Designing a minibinder against a DUF721 domain-containing protein

A phenylalanine juts from the middle of a greasy helical surface on this target, a DUF721 domain-containing protein from Bacteroidia. A 73-residue minibinder was modelled around it, and a script then made changes, each time to the best design so far, called the parent sequence. Every structure and every effect described here came from computational prediction, with nothing measured.

The target sequence, possibly one domain of the full protein: MRKRNTESIGEVLRQFFEENQFFKRKFAESRAVTGWSKLLGSMISSYTTNIYLRNGVLYVSLSSSVLRSELMMAKDKLIAKLNEHAGMPVVNDIVFR

The starting binder: SEEEKRRLEREIKRDIKEIARLMRELGVSEEEVENIYSQLERILRRVEREGPVSAYRIFLDYLKFLLSLLRFR

Predicted structure:
Amino acid sequence: MRKRNTESIGEVLRQFFEENQFFKRKFAESRAVTGWSKLLGSMISSYTTNIYLRNGVLYVSLSSSVLRSELMMAKDKLIAKLNEHAGMPVVNDIVFR
Amino acid sequence: SEEEKRRLEREIKRDIKEIARLMRELGVSEEEVENIYSQLERILRRVEREGPVSAYRIFLDYLKFLLSLLRFR
């Protein structure tokens, strides 16, 4: 068995994402969607009833109109934080519902 | 067991075909689908030699999950 200078299976899978822009972007999109709860915390997550990313737009449904208004005022910062978490710019806008 | 390993490998081949099918449904060019298919088959042959086969299956399930993100309207 030759292990010297041989990539591990984990490194091979990681390289698969780096070499394939389609899946690299899909991975980043998944991180942006799942990152909503991680970045905003459990309280805001408890008011989030639906969330998905389509064509660069993150659609977020909230059960609190006050929270919805507050988050709308912070939209640009949220976009920046989500893209930083995703590792590439996959969110261009957020639509609050 | 060796029988379980062979079963897992057959399931992985089926999963790779399913990933290719999903990519085609999403409008991905046949050239790119074939390139991805070839890469996934090459990784399978390496996993067959070095393992772990089960970890590769989990990875393929994750790829199918990523493809599902494009199915929302």
């Amino acid at each position: 068995m030759r292990k010297r200078n041989t990539e591990s299976i984990g490194e091979v899978l990681r390289q698969f994402f780096e070499e394939n822009q389609f899946f690299k972007r899909k991975f980043a999109e998944s991180r942006a969607v799942t990152g909503w709860s991680k970045l905003l915390g459990s309280m805001i997550s408890s008011y989030t009833t639906n969330i998905y990313l389509r064509n660069g737009v993150l659609y977020v449904s909230l059960s609190s109109s006050v929270l919805r208004s507050e988050l709308m005022m912070a939209k640009d910062k949220l976009i920046a934080k989500l893209n930083e978490h995703a590792g590439m710019p996959v969110v261009n806008d957020i639509v609050f519902r | 067991s060796e029988e379980e390993k062979r079963r897992l490998e057959r399931e992985i081949k089926r999963d790779i075909k399913e990933i290719a099918r999903l990519m085609r449904e999403l409008g991905v060019s046949e050239e790119e689908v074939e390139n991805i298919y070839s890469q996934l088959e090459r990784i399978l042959r390496r996993v067959e030699r070095e393992g772990p086969v089960s970890a590769y299956r989990i990875f393929l399930d994750y790829l199918k999950f990523l493809l599902s993100l494009l199915r929302f309207r």

That phenylalanine, F16, shared a hydrophobic patch with the target's I9, V12, L13, F17, F22, F23 and F27. Polar residues such as E7, N20, K26 and S30 lined the edges. The starting binder covered the patch mainly with its second and third helices, while its tail reached a target strand at Y52 and R54.

1. Variant Y62→D behaved in the prediction as a compromised binder and was dropped. Y62, on the binder's third helix, had rested against the target's F17 and F27, and with aspartate there the binder could not be placed reliably. Trading an aromatic ring for a short, charged group probably made those phenylalanines costly to bury.

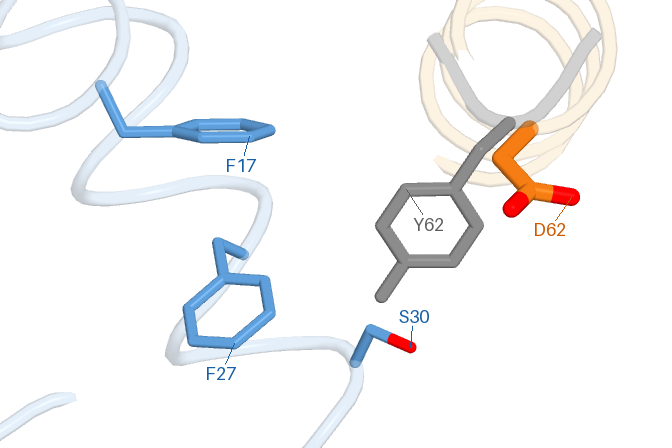
Y62→D laid onto the parent's pose near target F17, F27 and S30, with the old side chain gray, the new one orange and target residues blue. The close-ups each come from a single predicted structure, whose polar contacts are dashed; only those that persist from model to model count as bonds in the text.

2. The L69→H mutant was predicted to bind more avidly than the parent sequence, and replaced it. On the third helix, leucine had touched the target's S30, whereas histidine found no lasting partner. Elsewhere, binder R46 gained a salt bridge to target E7, and binder F72 left target Y52. The local contacts did not explain the gain.

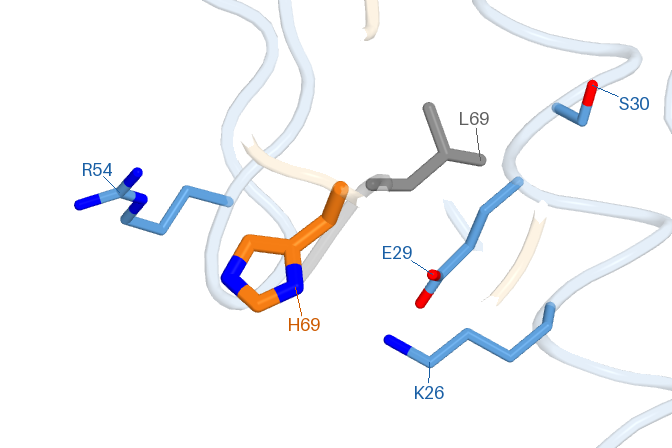
L69→H with target K26, E29, S30 and R54.

3. The R46→K, R73→P variant bound the target better in the model, and both changes were kept. Lysine, on the second helix, preserved arginine's packing against target V12 and its hydrogen bond to the backbone of target E7, but lost the salt bridge. At the binder's tip, proline gave up a contact with target N50. These losses offered no clear reason for the improvement, and neither change could be credited alone.

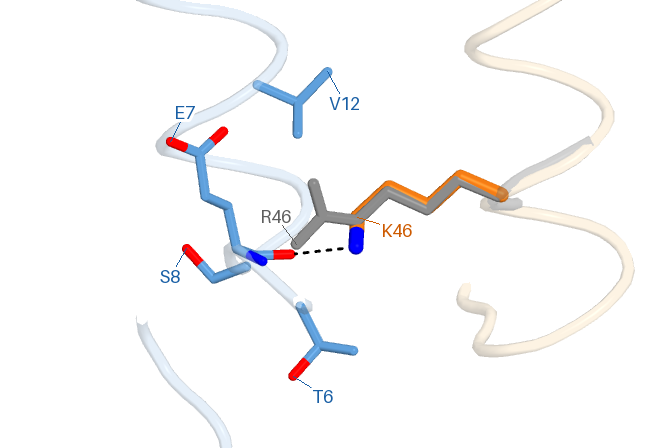
R46→K with target T6, E7, S8 and V12.

4. Given E50→V, Y62→F and F65→W, the candidate was expected to fall far short of the parent sequence, which stayed in place. Binder Y62 had lain against target F17 and F27, while E50 and F65 only grazed target E7 and S30, respectively. No dependable complex emerged, so the damage could not be traced to any one change.

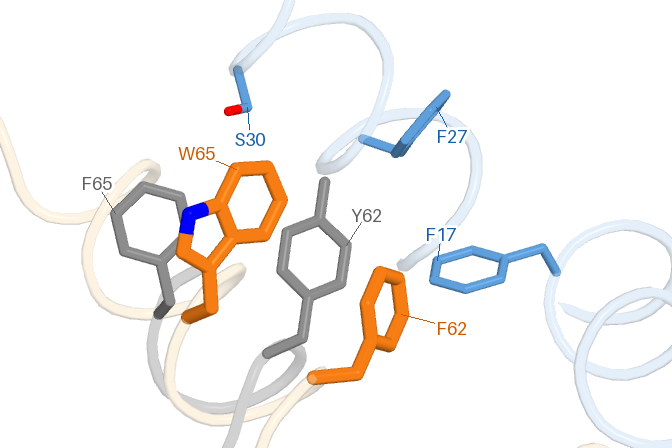
Y62→F and F65→W laid onto the parent's pose, with target F17, F27 and S30.

5. Variant L26→R, F59→H was modelled as a severely compromised binder and discarded. F59, on the third helix, had nestled among target L13, F16 and F17, while L26, on the first, skimmed target F22 and K26. The candidate's position on the target was uncertain. A more polar ring may have suited that oily cluster poorly, though the new arginine could also have contributed.

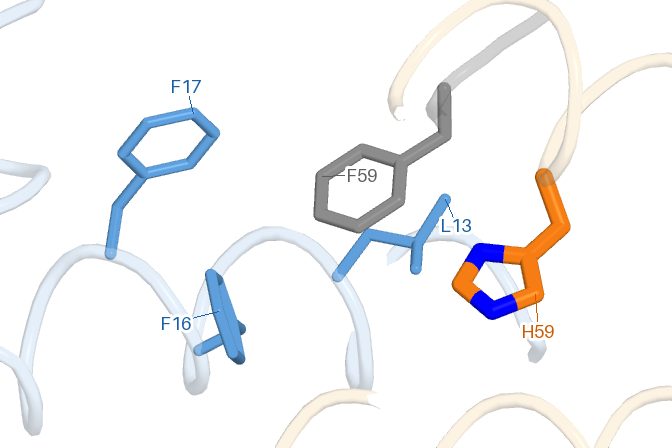
F59→H laid onto the parent's pose, with target L13, F16 and F17.

6. The F59→R, H69→Y, L70→A mutant was predicted to bind far less avidly and was rejected. Along the third helix, F59 had engaged target L13, F16 and F17, L70 had met target S30, and H69 had no regular partner. The model found no convincing arrangement. Placing a charge among hydrophobic residues was a plausible cause, although it was not tested separately.

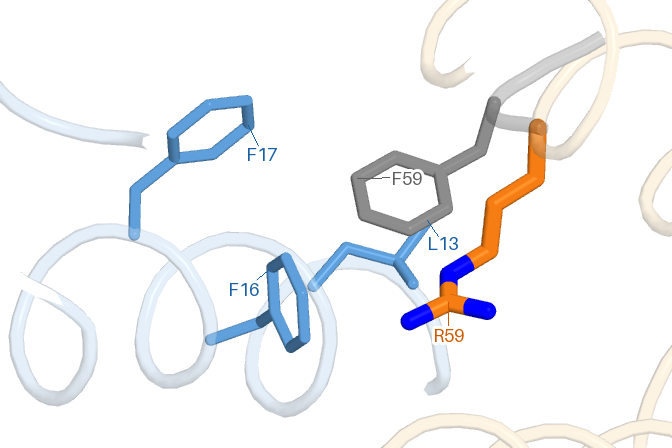
F59→R laid onto the parent's pose, with target L13, F16 and F17.

7. The A55→S, H69→L variant bound better in the prediction and became the parent sequence. Neither third-helix position had held a stable contact, but now the binder shifted, with S55 against target I9 and the restored L69 against target K26 and F27. Binder I43 reached target F16, I58 met target I9, and Y62 hydrogen-bonded to the backbone of target L13. In exchange, binder V47 and P52 left I9, and K46 lost its bond to target E7. Since histidine had earlier beaten leucine, the value of L69 probably depended on the surrounding sequence and pose.

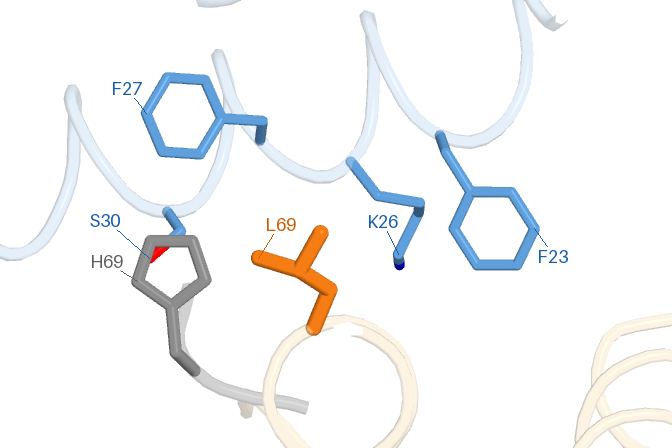
H69→L with target F23, K26, F27 and S30, the old binder laid onto the new pose.

8. Given I58→K and L69→Q, the candidate was expected to trail the parent sequence by a wide margin, and it was set aside. Lysine still touched target I9, and glutamine kept target F27 but lost K26. Binder V47 regained I9, while Y62 lost its hydrogen bond to the target backbone. Polar side chains were probably poor substitutes against these nonpolar partners, even where contact survived.

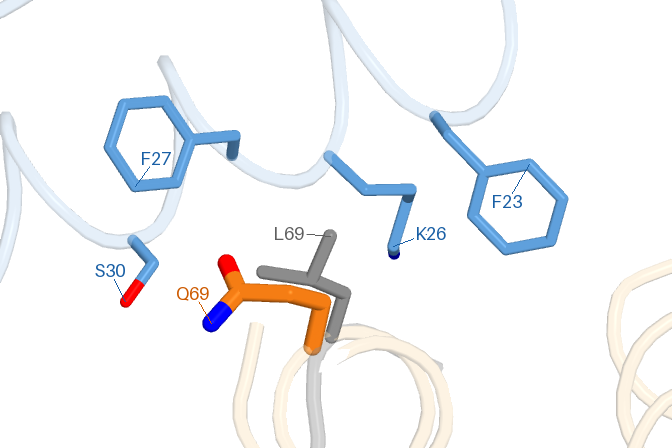
L69→Q with target F23, K26, F27 and S30.

9. Variant P52→L, F65→Y behaved as a much weaker binder in the model and was not kept. The new loop leucine reached target I9, which proline had not held, but tyrosine merely brushed target S30 where F65 had covered F17 and F27. The binder moved: F59 picked up target F16 and F17, Y62 left target L13 and gained F27, and I58 left I9. Either change could have driven the rearrangement.

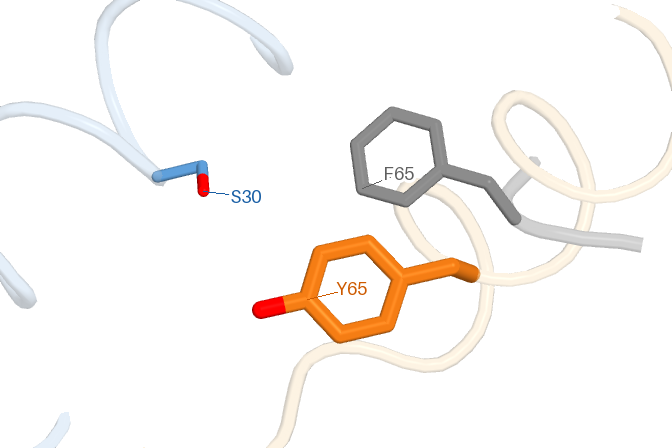
F65→Y with target S30, the old binder laid onto the new pose.

10. The Q39→E, Y62→H mutant was predicted to bind much less avidly and was dropped. On the second helix, glutamate stayed against target F16 but lost glutamine's hydrogen bond to N20. Histidine touched target L13 and F17 instead of L13 and F16, without tyrosine's backbone bond. Binder I36, L66 and L70 also lost packing. The missing hydrogen bonds may have helped seat the helices.

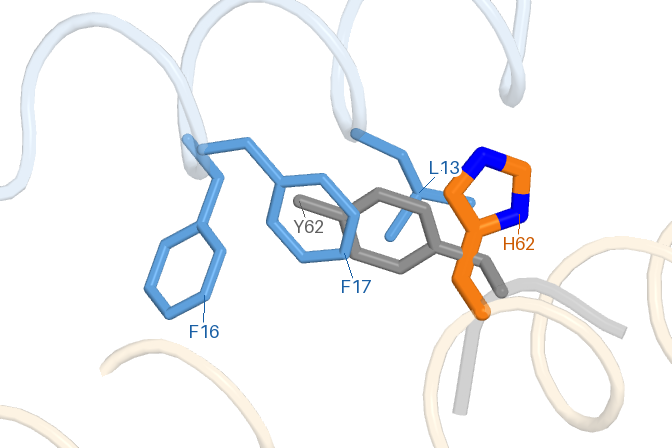
Y62→H with target L13, F16 and F17.

11. The Q39→Y, I58→F variant bound worse in the model, so the parent sequence stood. Tyrosine kept target F16 but hydrogen-bonded to E19 instead of N20, and phenylalanine spread from target I9 onto G10 and L13 as well. Meanwhile, binder I36 lost target N20 and I43 lost F16. The larger rings may have won their contacts at their neighbors' expense.

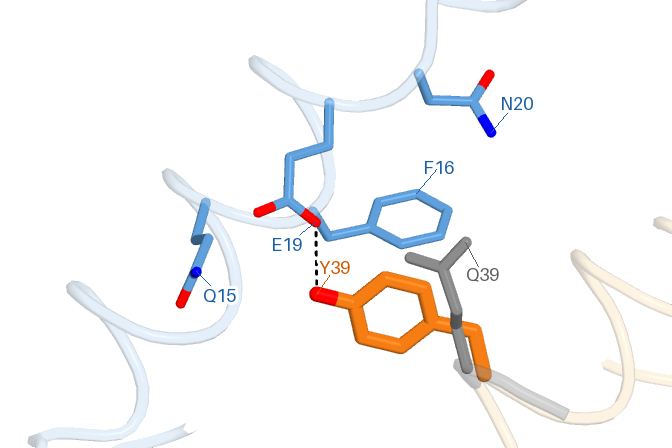
Q39→Y with target Q15, F16, E19 and N20.

12. Given K64→R, the candidate was expected to roughly equal the parent sequence, which was retained. Neither side chain at this third-helix position engaged the target consistently. Exchanging one positive residue for another outside the contact surface apparently mattered little.

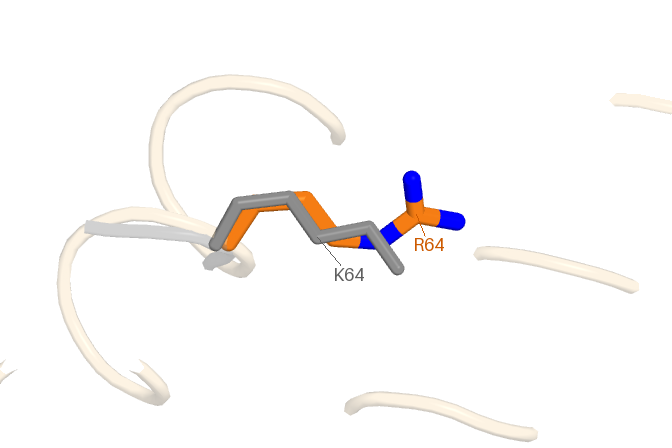
K64→R, with no target residue near enough to draw.

13. Variant K17→D, F65→W, F72→M was modelled as an improved binder and carried forward. Binder position 17, on the first helix, had no steady partner before or after. Tryptophan kept phenylalanine's place on target F17 and F27, while methionine in the tail held target S30 and V33 but released T34. Binder L69 lost target K26. The broader tryptophan ring may have covered the aromatic patch better here, but its effect was not isolated, and it had also appeared in the unsuccessful candidate 4, before the binder shifted.

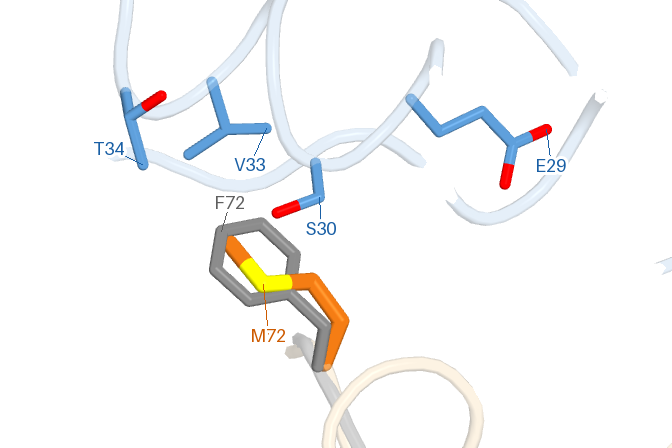
F72→M with target E29, S30, V33 and T34.

14. The Y62→F, M72→F mutant was predicted to bind much as the parent sequence did, and was not adopted. Without the hydroxyl, residue 62 lost its bond to the backbone of target L13, but it still lay against L13 and F16 and added F17. F72 recovered target T34. Either the hydrogen bond was dispensable or the extra packing made up for it.

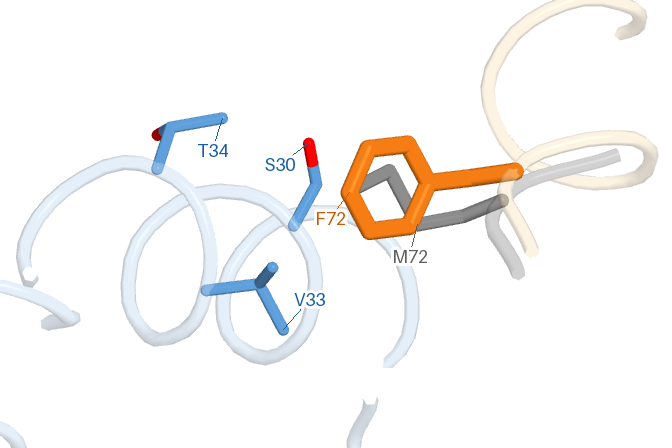
M72→F with target S30, V33 and T34.

15. The I43→A, K46→I variant bound about as well in the model, leaving the parent sequence unchanged. On the second helix, I43 had pressed on target V12, L13 and F16, whereas alanine only skimmed the surface. I46 kept lysine's contact with V12. Binder V47 and E50 took over from S55 at target I9, with E50 also bonding to its backbone, which perhaps offset the loss.

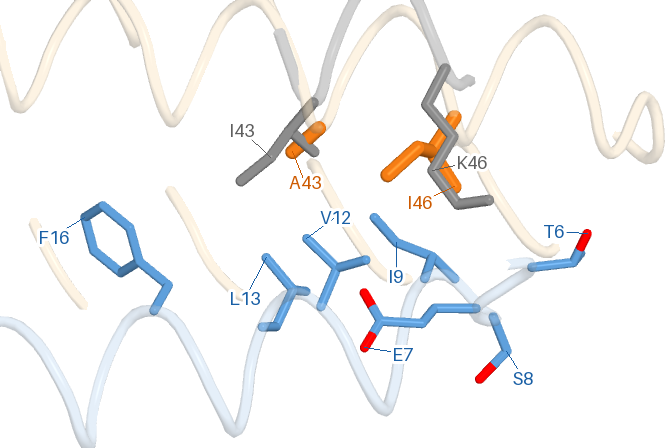
I43→A and K46→I with target T6, E7, S8, I9, V12, L13 and F16.

16. Given S55→N and L66→V, the candidate was expected to fall far below the parent sequence and was discarded. On the third helix, S55 had sat against target I9 and L66 against target F23. The new complex was too uncertain to read. Asparagine may have crowded I9, or valine, shorter and less comfortable in a helix, may have failed to reach F23.

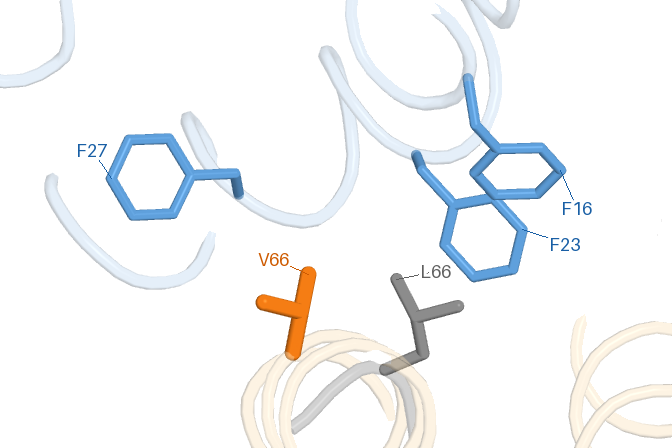
L66→V laid onto the parent's pose, with target F16, F23 and F27.

17. Variant I19→W, V47→A, L66→N behaved as a badly compromised binder in the prediction and was rejected. I19 and V47, on the first and second helices, had lightly touched target F23 and I9, respectively, while L66 had leaned on F23. No trustworthy placement was found. This again suggested a need for leucine at 66, though other changes clouded both tests.

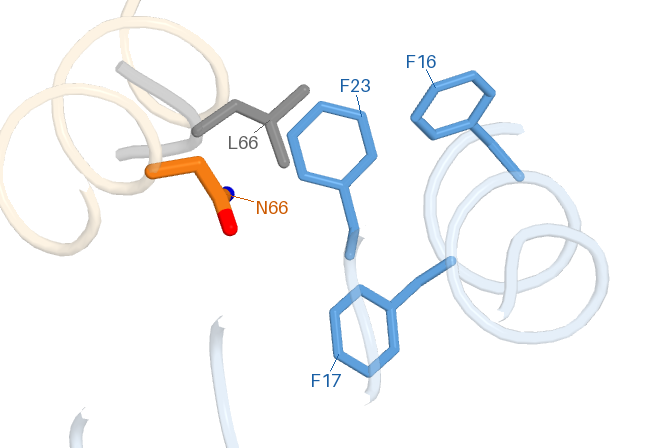
L66→N laid onto the parent's pose, with target F16, F17 and F23.

18. The L69→E, L70→I mutant was predicted to bind far less avidly and was set aside. Residue 69 abandoned target F27 for a salt bridge with R54, and residue 70 moved from target F22 and F23 to S30 and V33. Binder Y62 and L66 gained target F17, and V47 replaced S55 at I9. The new contacts apparently could not repay the leucines' lost packing against aromatic rings.

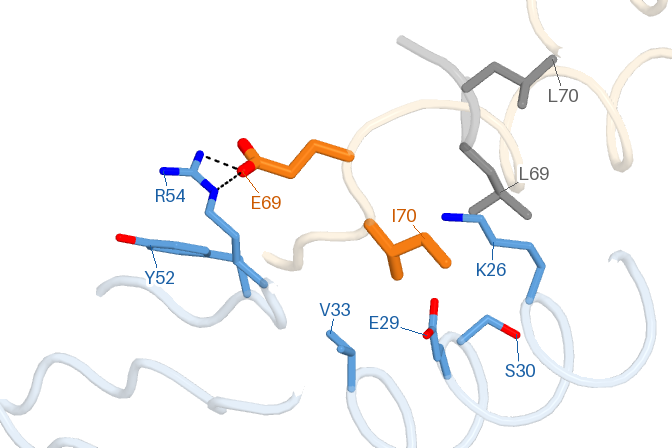
L69→E and L70→I with target K26, E29, S30, V33, Y52 and R54, the old binder laid onto the new pose.

19. The L69→Q, P73→Y variant bound far worse in the model and was not kept. Glutamine stayed on target F27, while the terminal tyrosine settled on target S30, away from the strand that proline had grazed. Binder Y62 lost its bond to target L13, and M72 lost target V33. That bond had also vanished in candidate 8, casting suspicion on the shared glutamine.

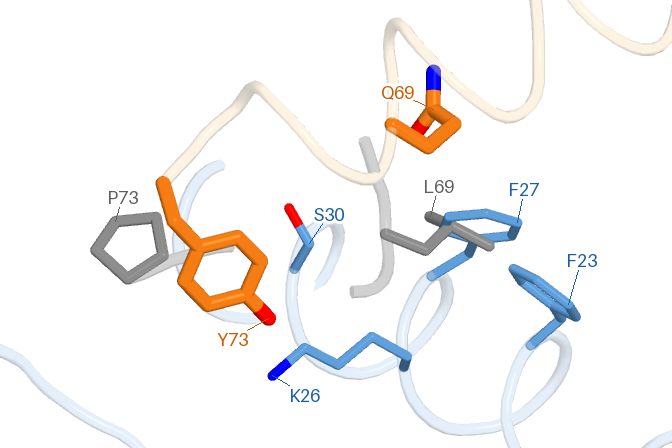
P73→Y and L69→Q with target F23, K26, F27 and S30.

The best design was candidate 13, which had a confidently modelled interface and was predicted to bind far better than the start. It carried K17→D, R46→K, A55→S, F65→W, F72→M and R73→P, with position 69 back at leucine.

Its sequence: SEEEKRRLEREIKRDIDEIARLMRELGVSEEEVENIYSQLERILRKVEREGPVSSYRIFLDYLKWLLSLLRMP

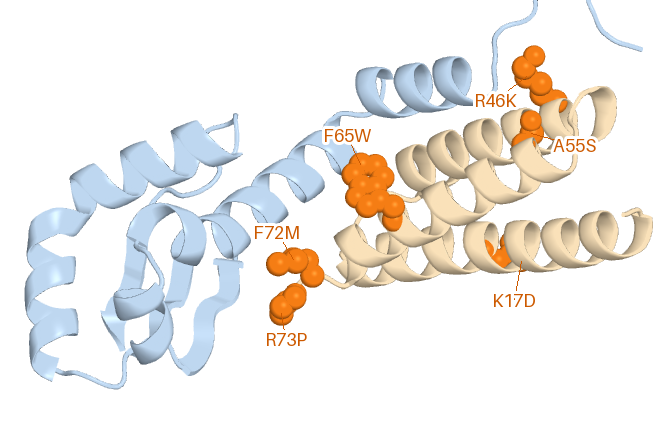
The final complex, with the target pale blue, the binder pale orange and side chains that differ from the start as orange spheres.

For this target, the predictions favored a broad hydrophobic face. On the binder's third helix, that meant aromatic rings at 59, 62 and 65 over target L13, F16, F17 and F27, then leucines at 66, 69 and 70 against target F22, F23 and F27. A small S55 and a nonpolar I58 covered target I9. From the second helix, I36, L40 and I43 surrounded target F16, with Q39 hydrogen-bonding to target N20. Binder positions 43, 46, 64 and 72 allowed some variety.

The predictions disfavored candidates with charged or strongly polar side chains at binder positions 58, 59, 62 or 66, or at 69 once it lay against target F27, as well as those that lost the bond to N20. Most of this evidence came from combined changes, but it favored keeping the target's phenylalanines snugly covered over adding bulk or a salt bridge at the rim.